A minibinder against an unannotated Actinomycetes protein

Our target is an unannotated protein from an Actinomycetes bacterium. The site spreads over helices, strands and loops, and mixes nonpolar patches with charged side chains and exposed backbone.

Here is the target: MIDMDAPQVAMQRGKELSEKLRAVNGVVEVRGKGLLLAAELKPELDAKKIASQLLDQGLIVNGVTSHALRLAPPLTVSSAEIDEAISIIKQVVQ

And here is the starting design, a minibinder of 87 residues: SLNWDAPRPPAVVAGDLSVAEWALERAEDEEELDMVFDYLEVIYRRAGRLMELGRFRERRERIARRLSRRAGDSEEEYRAFMAAVRQ

Every structure and outcome we discuss comes from computation, and none from experiment. Each mutant carries substitutions in the binder and is compared with the current lead, the best design up to that point.

1. We begin with D16E and E41P, and predicted binding is weaker. In the binder's first helix, Glu16 keeps the hydrogen bond that aspartate makes to the backbone of target Leu75. Binder position 41 has no stable contact either way, but it lies in the second helix, which proline may distort.

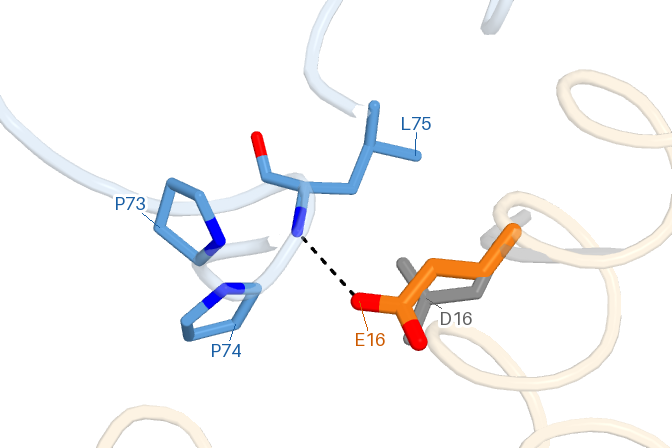
D16E near target Pro73, Pro74 and Leu75, with the old side chain gray, the new one orange and target residues blue. The close-ups each come from a single predicted structure, whose polar contacts are dashed; a bond that most other predictions lack is treated as absent in the text.

2. The mutant with E32D and V36G ranks worse. In the binder's second helix, Asp32 preserves the salt bridge to target Lys33 but no longer rests against target Gly32, while Gly36 hardly reaches target Leu36. Both side chains shrink, so lost packing is a plausible cause.

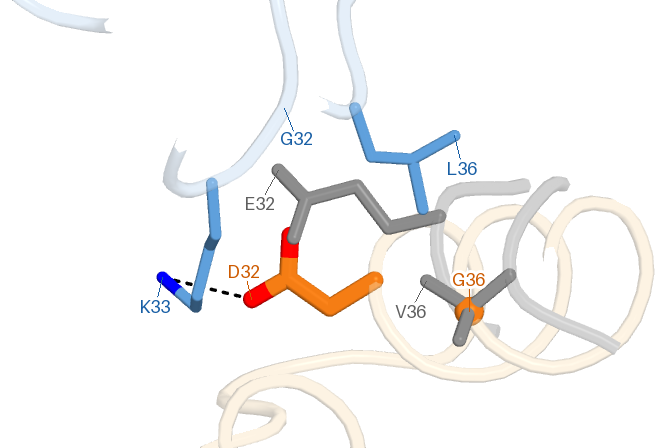
E32D and V36G beside target Gly32, Lys33 and Leu36.

3. D5L with V19R is far less likely to bind, by the model, which cannot place the binder reliably. In the current lead, binder Asp5 lies against target Asn62, and binder Val19 against target Ala6 and Ala10. A long, charged arginine probably suits that small nonpolar patch poorly, though we cannot separate the two substitutions.

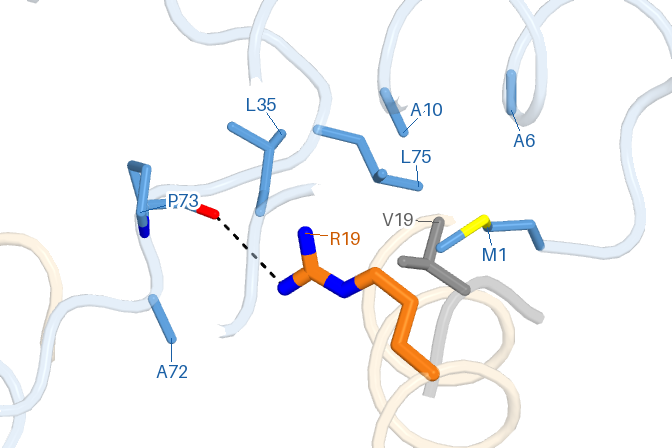
V19R among target residues including Ala6, Ala10 and Leu75.

4. L2M and A20S are predicted to be harmless, ranking about level, so the current lead stays. In the binder's opening loop, Met2 reproduces leucine's backbone hydrogen bonds and its packing against target Leu59, Glu81, Glu84 and Ala85. Binder position 20 only grazes target Leu36, as alanine or serine.

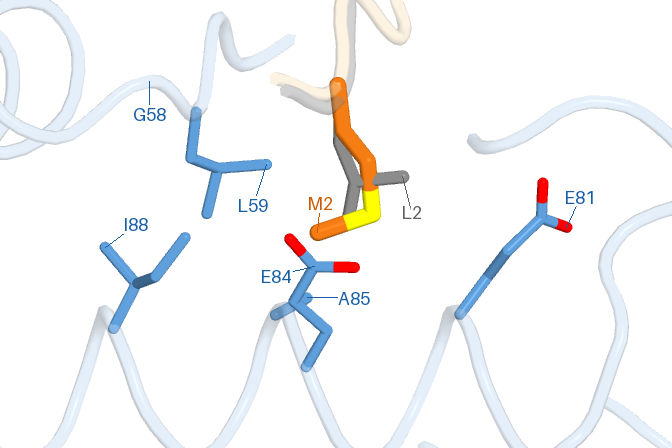
L2M beside target Leu59, Glu81, Glu84 and Ala85.

5. Together, S1A, A11V and E28V rank far worse, and no dependable complex emerges. The original binder residues meet target Gly58, Ile2 and Lys33, respectively. Valine cannot keep binder Glu28's salt bridge to that lysine, and extra bulk at binder position 11 might also interfere.

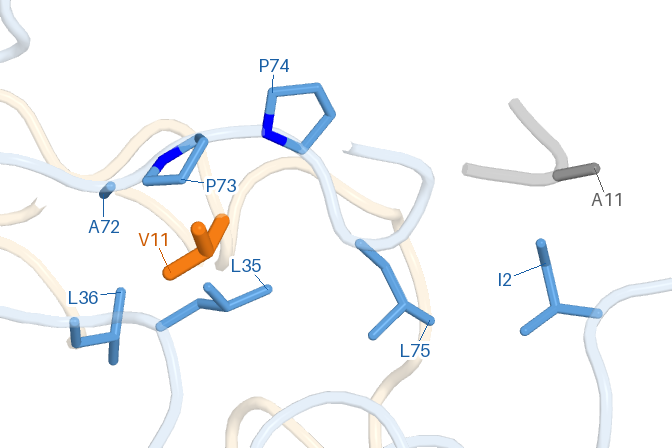
A11V laid onto the earlier design's pose, near target Ile2, Pro74 and Leu75.

6. With D29S and E31Y, predicted binding is much weaker. Both original acids sit at the fringe of target Arg31. Binder Ser29 has no lasting contact, while Tyr31 settles against target Met11 and Lys33. The binder shifts, and its Trp4 and Arg8 lose their packing against target Pro74, so the cost may arise far from the substitutions.

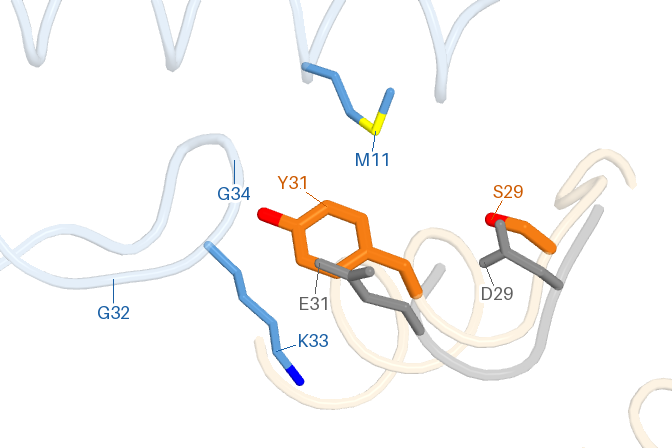
E31Y and D29S near target Met11 and Lys33, with the old binder laid onto the new pose.

7. V19F, R26Y and E32W are predicted to weaken binding. Binder Phe19 reaches beyond target Ala6 and Ala10 to Gly34 and Leu36. However, binder Trp32 gives up the salt bridge to target Lys33, and binder positions 22 and 26 stop packing against that lysine. The added aromatic surface apparently does not repay those losses.

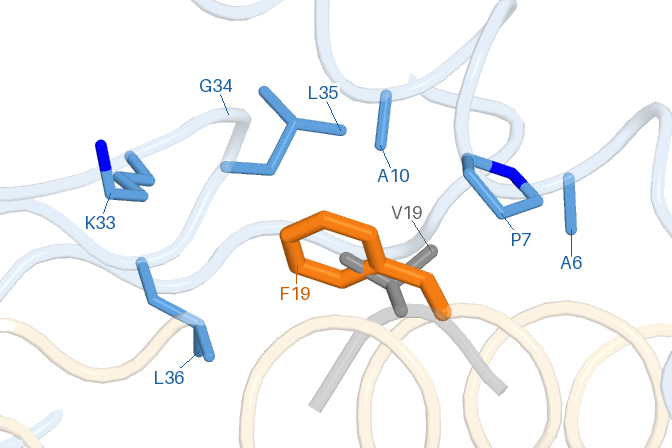
V19F with target Ala6, Ala10, Gly34 and Leu36.

8. The combination of G15F, W22I and D38W ranks far worse. Binder Phe15 gains packing against target Ile2 and Leu75, and binder Trp38 spreads over the area around target Arg70, at the price of aspartate's salt bridge. Binder Ile22 loses tryptophan's hold on target Pro7, Met11, Lys33 and Gly34. New contacts, it seems, need not make up for the old ones.

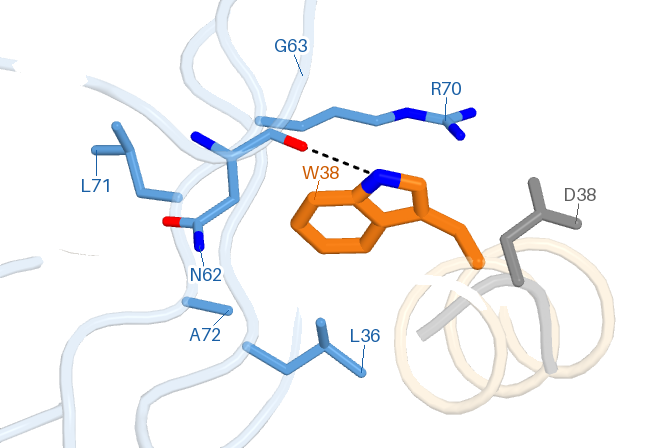
D38W beside target Leu36, Asn62, Arg70 and Ala72.

9. W4D plus R26Y is predicted to be very harmful, leaving the binder's position uncertain. In the current lead, binder Trp4 nestles among nonpolar target residues including Leu59, Pro73, Pro74 and Val77. A small, charged aspartate is a poor match there and is my main suspect, although R26Y may contribute.

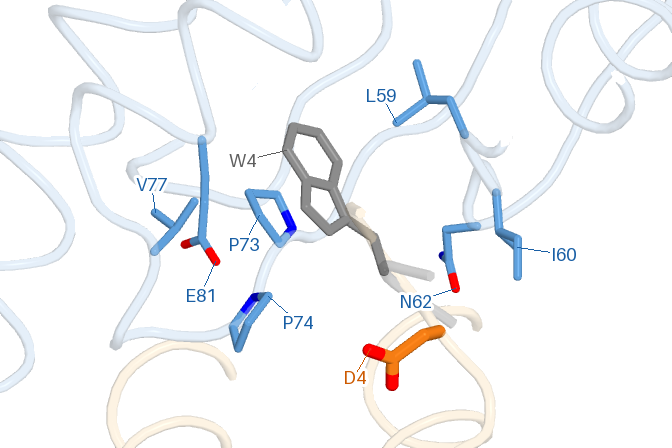
W4D among target Leu59, Pro73, Pro74 and Val77.

10. N3D, W22F and A23K make the design far less likely to bind, by the model. With no trustworthy complex, we can only reason from the current lead, where binder Asn3 touches target Ile60. Phenylalanine may cover target Pro7 and Met11 less well than binder Trp22, and binder Lys23 would bring positive charge near target Lys33.

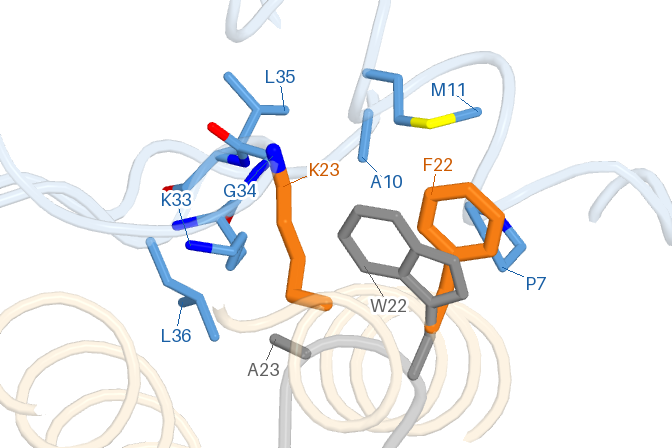
W22F and A23K laid onto the earlier design's pose, near target Pro7, Met11 and Lys33.

11. Next come L2Y and E32L, which rank worse. Binder Tyr2 gains a hydrogen bond to target Glu84 but surrenders packing against target Leu59 and Ala85. Binder Leu32 still touches target Gly32, yet has no charge to pair with target Lys33. Either loss could explain the result.

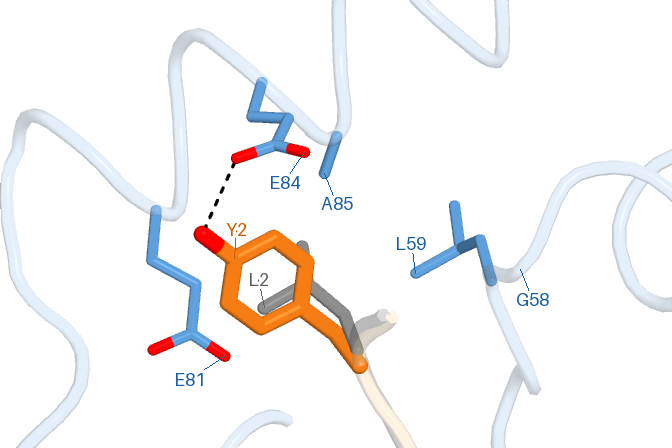
L2Y beside target Leu59, Glu81, Glu84 and Ala85.

12. For V12A, V19I and Y39G, predicted binding is much weaker. Binder position 12 loses only glancing contacts, and Ile19 keeps target Ala6 and Ala10 while adding Leu75. The conspicuous loss is binder Tyr39's ring, which lies against target Leu36 and Ala72. Glycine removes that packing and may loosen the second helix.

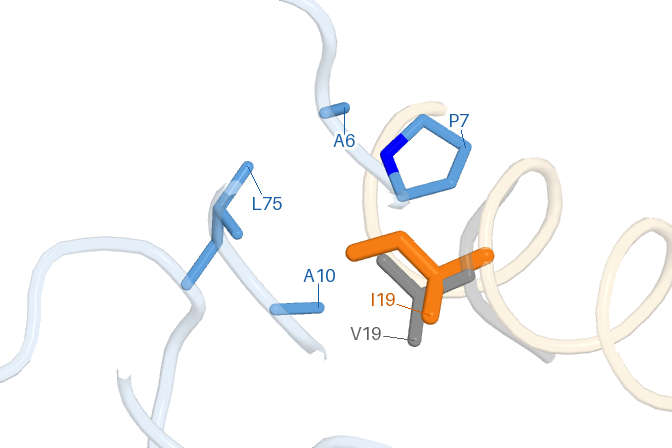
V19I with target Ala6, Pro7, Ala10 and Leu75.

13. D16E and R60I are predicted to strengthen binding, and this mutant becomes the current lead. The longer binder Glu16 keeps the hydrogen bond to target Leu75's backbone and now also rests against that residue. Position 60, in the binder's third helix, has no stable target contact before or after. D16E also appears in mutant 1, which casts suspicion on the proline there, but neither substitution here earns the credit alone.

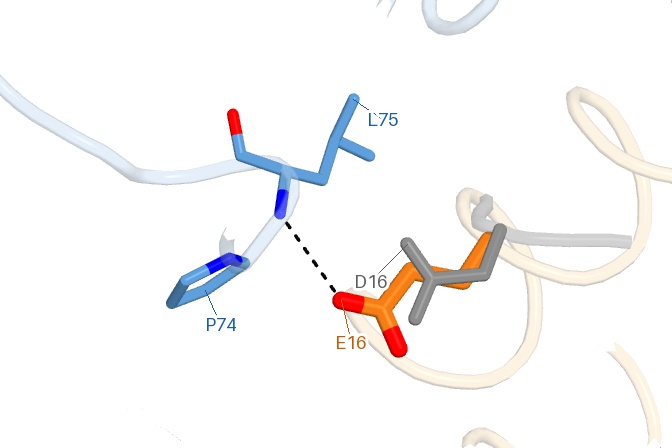
D16E beside target Pro74 and Leu75.

14. Adding L2M, G15A and R26L gives a design that ranks worse. Binder Met2 adds contact with target Leu59, binder Ala15 remains at the margin of target Ala6 and Leu75, and binder Leu26 touches target Lys33 as arginine does. Elsewhere, binder Tyr39 parts from target Ala72. The contacts of the changed residues offer no clear explanation.

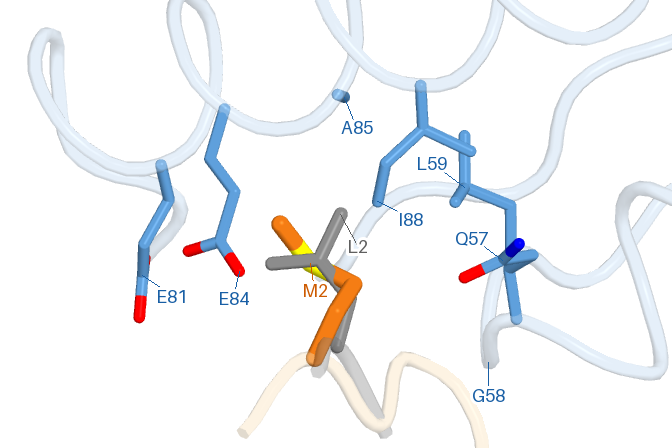
L2M near target Leu59, Glu81, Glu84 and Ala85.

15. L2Y, E28Y and V36R are predicted to weaken binding greatly, and the model finds no convincing arrangement. Binder Tyr2 may fit less well than leucine beside target Ala85. Losing binder Glu28 removes a salt bridge to target Lys33, while binder Arg36 would put a charge near nonpolar target Leu36.

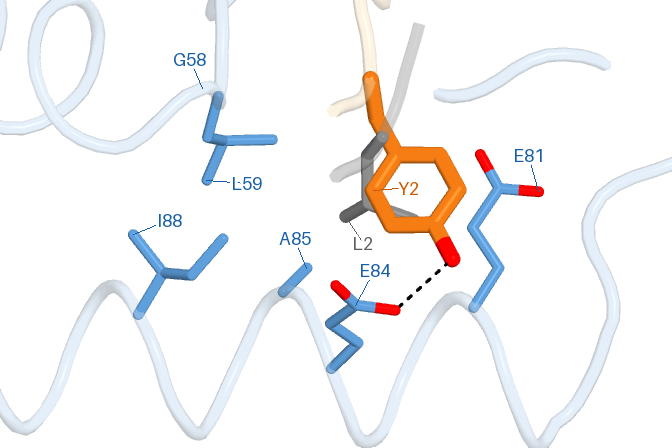
L2Y with target Leu59, Glu81, Glu84 and Ala85.

16. The mutant carrying L2V, V19R and E32K ranks far worse, again without a reliable placement. Binder Val2 has less reach toward target Glu81, Glu84 and Ala85, and binder Lys32 would face target Lys33 with a like charge. V19R is shared with mutant 3, strengthening the suspicion that arginine is unwelcome over target Ala6 and Ala10.

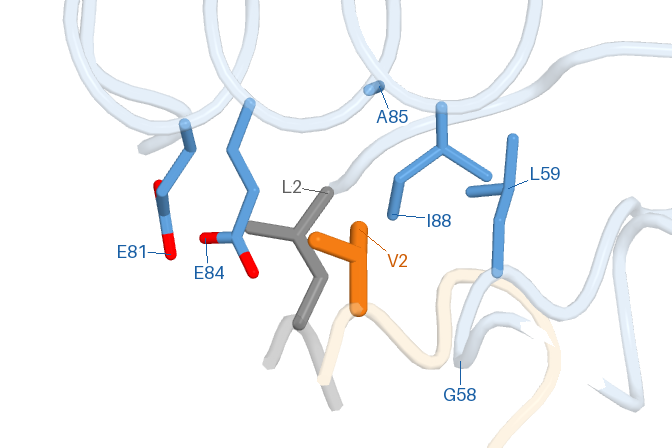
L2V beside target Glu81, Glu84 and Ala85.

17. D5I with E28R is less likely to bind, by the model. Binder Ile5 keeps contact with target Ile60 and adds target Leu55. Binder Arg28, however, replaces a salt bridge with a positive charge close to target Lys33. That repulsion plausibly outweighs the added packing.

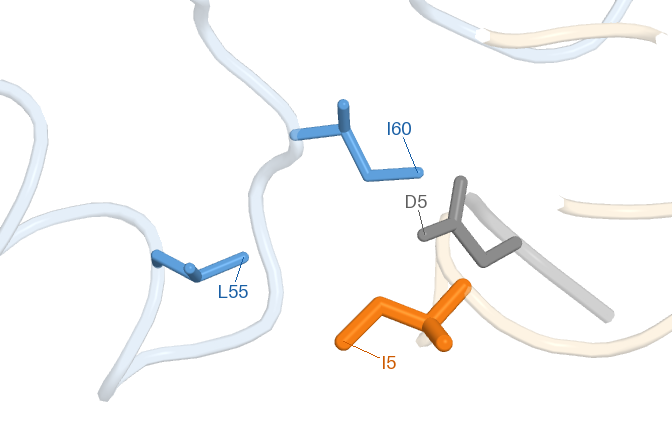
D5I beside target Leu55 and Ile60.

18. A23L and V36L are predicted to be helpful, and both pass into the current lead. Binder Ala23 merely brushes target Leu36, whereas leucine reaches target Lys33, whose long side chain offers nonpolar surface as well as charge. The binder's own Leu36 makes no persistent target contact here. Leucine generally suits a helix better than valine, so the gain could come from packing, helix stability or both.

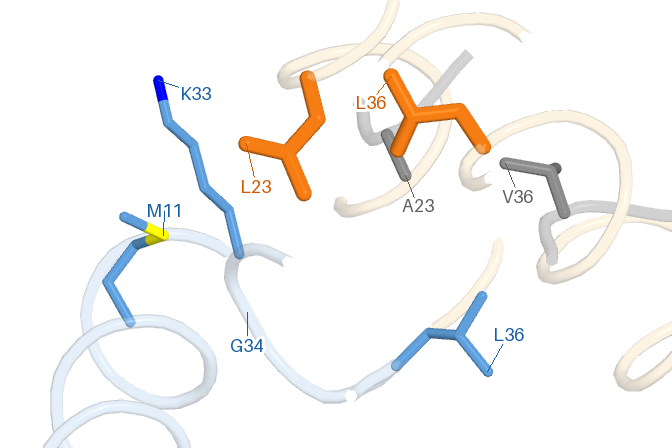
A23L and V36L near target Met11, Lys33, Gly34 and Leu36.

19. With D5L, S18A and L53E, predicted binding is stronger, and all three are carried forward. Binder Leu5 gives up a hydrogen bond to target Asn62 and only skims target Gly58. Binder Ala18 stays at the edge of target Ala6 and Pro7, and binder loop position 53 has no stable target contact. These contacts do not explain the gain. Alanine may steady the first helix, and elsewhere binder Asp34 gains a salt bridge to target Arg70.

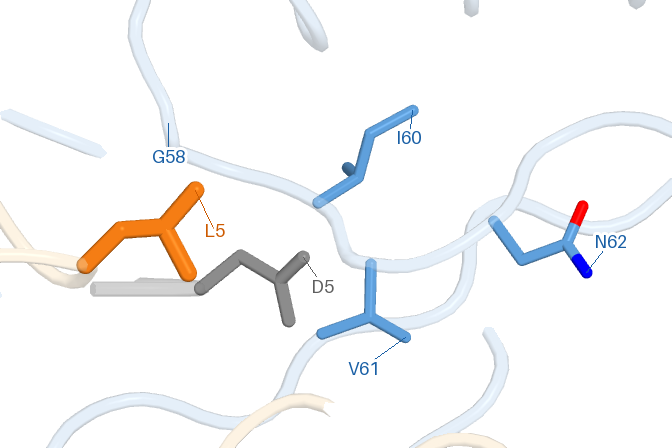
D5L near target Gly58, Ile60, Val61 and Asn62.

The best design overall therefore carries D5L, D16E, S18A, A23L, V36L, L53E and R60I. It ranks far better than the start, and its interface is predicted with confidence.

Here is its sequence: SLNWLAPRPPAVVAGELAVAEWLLERAEDEEELDMLFDYLEVIYRRAGRLMEEGRFRERIERIARRLSRRAGDSEEEYRAFMAAVRQ

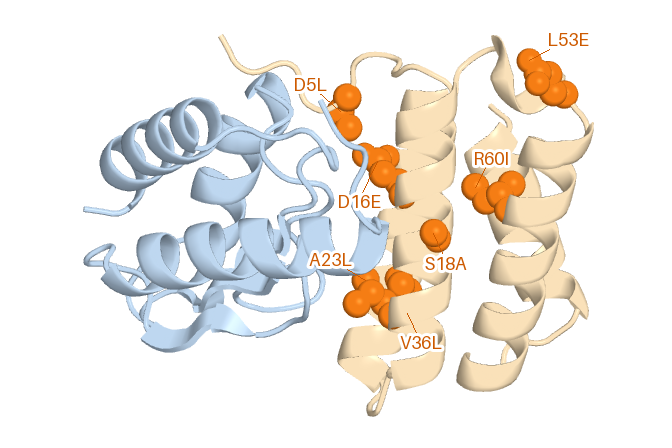
The whole final complex, with the target pale blue, the binder pale orange and side chains that differ from the start as orange spheres.

So what does this target want? In the binder's opening loop, the predictions favor tryptophan at position 4, against target Leu59, Pro73, Pro74 and Val77, and a leucine-like side chain at position 2, against target Leu59 and Ala85. Along the binder's first helix, they favor Glu16 bonding to target Leu75's backbone, compact Val19 over target Ala6 and Ala10, Trp22 on target Pro7 and Met11, and Leu23 beside target Lys33 and Leu36.

From the binder's second helix, the favored design covers target Leu36 with Met35, Leu36 and Tyr39. Acids answer the target's positive charges: binder Glu31 pairs with target Arg31, binder Glu32 with target Lys33, and binder Asp34 and Asp38 with target Arg70.

Because the substitutions come in groups, the warnings are inferences. The predictions argue against shrinking the binder's aromatic residues at 4, 22 and 39, placing arginine at 19, or putting proline or glycine into its second helix. Around target Lys33, they favor keeping the binder's acids and adding no further positive charge.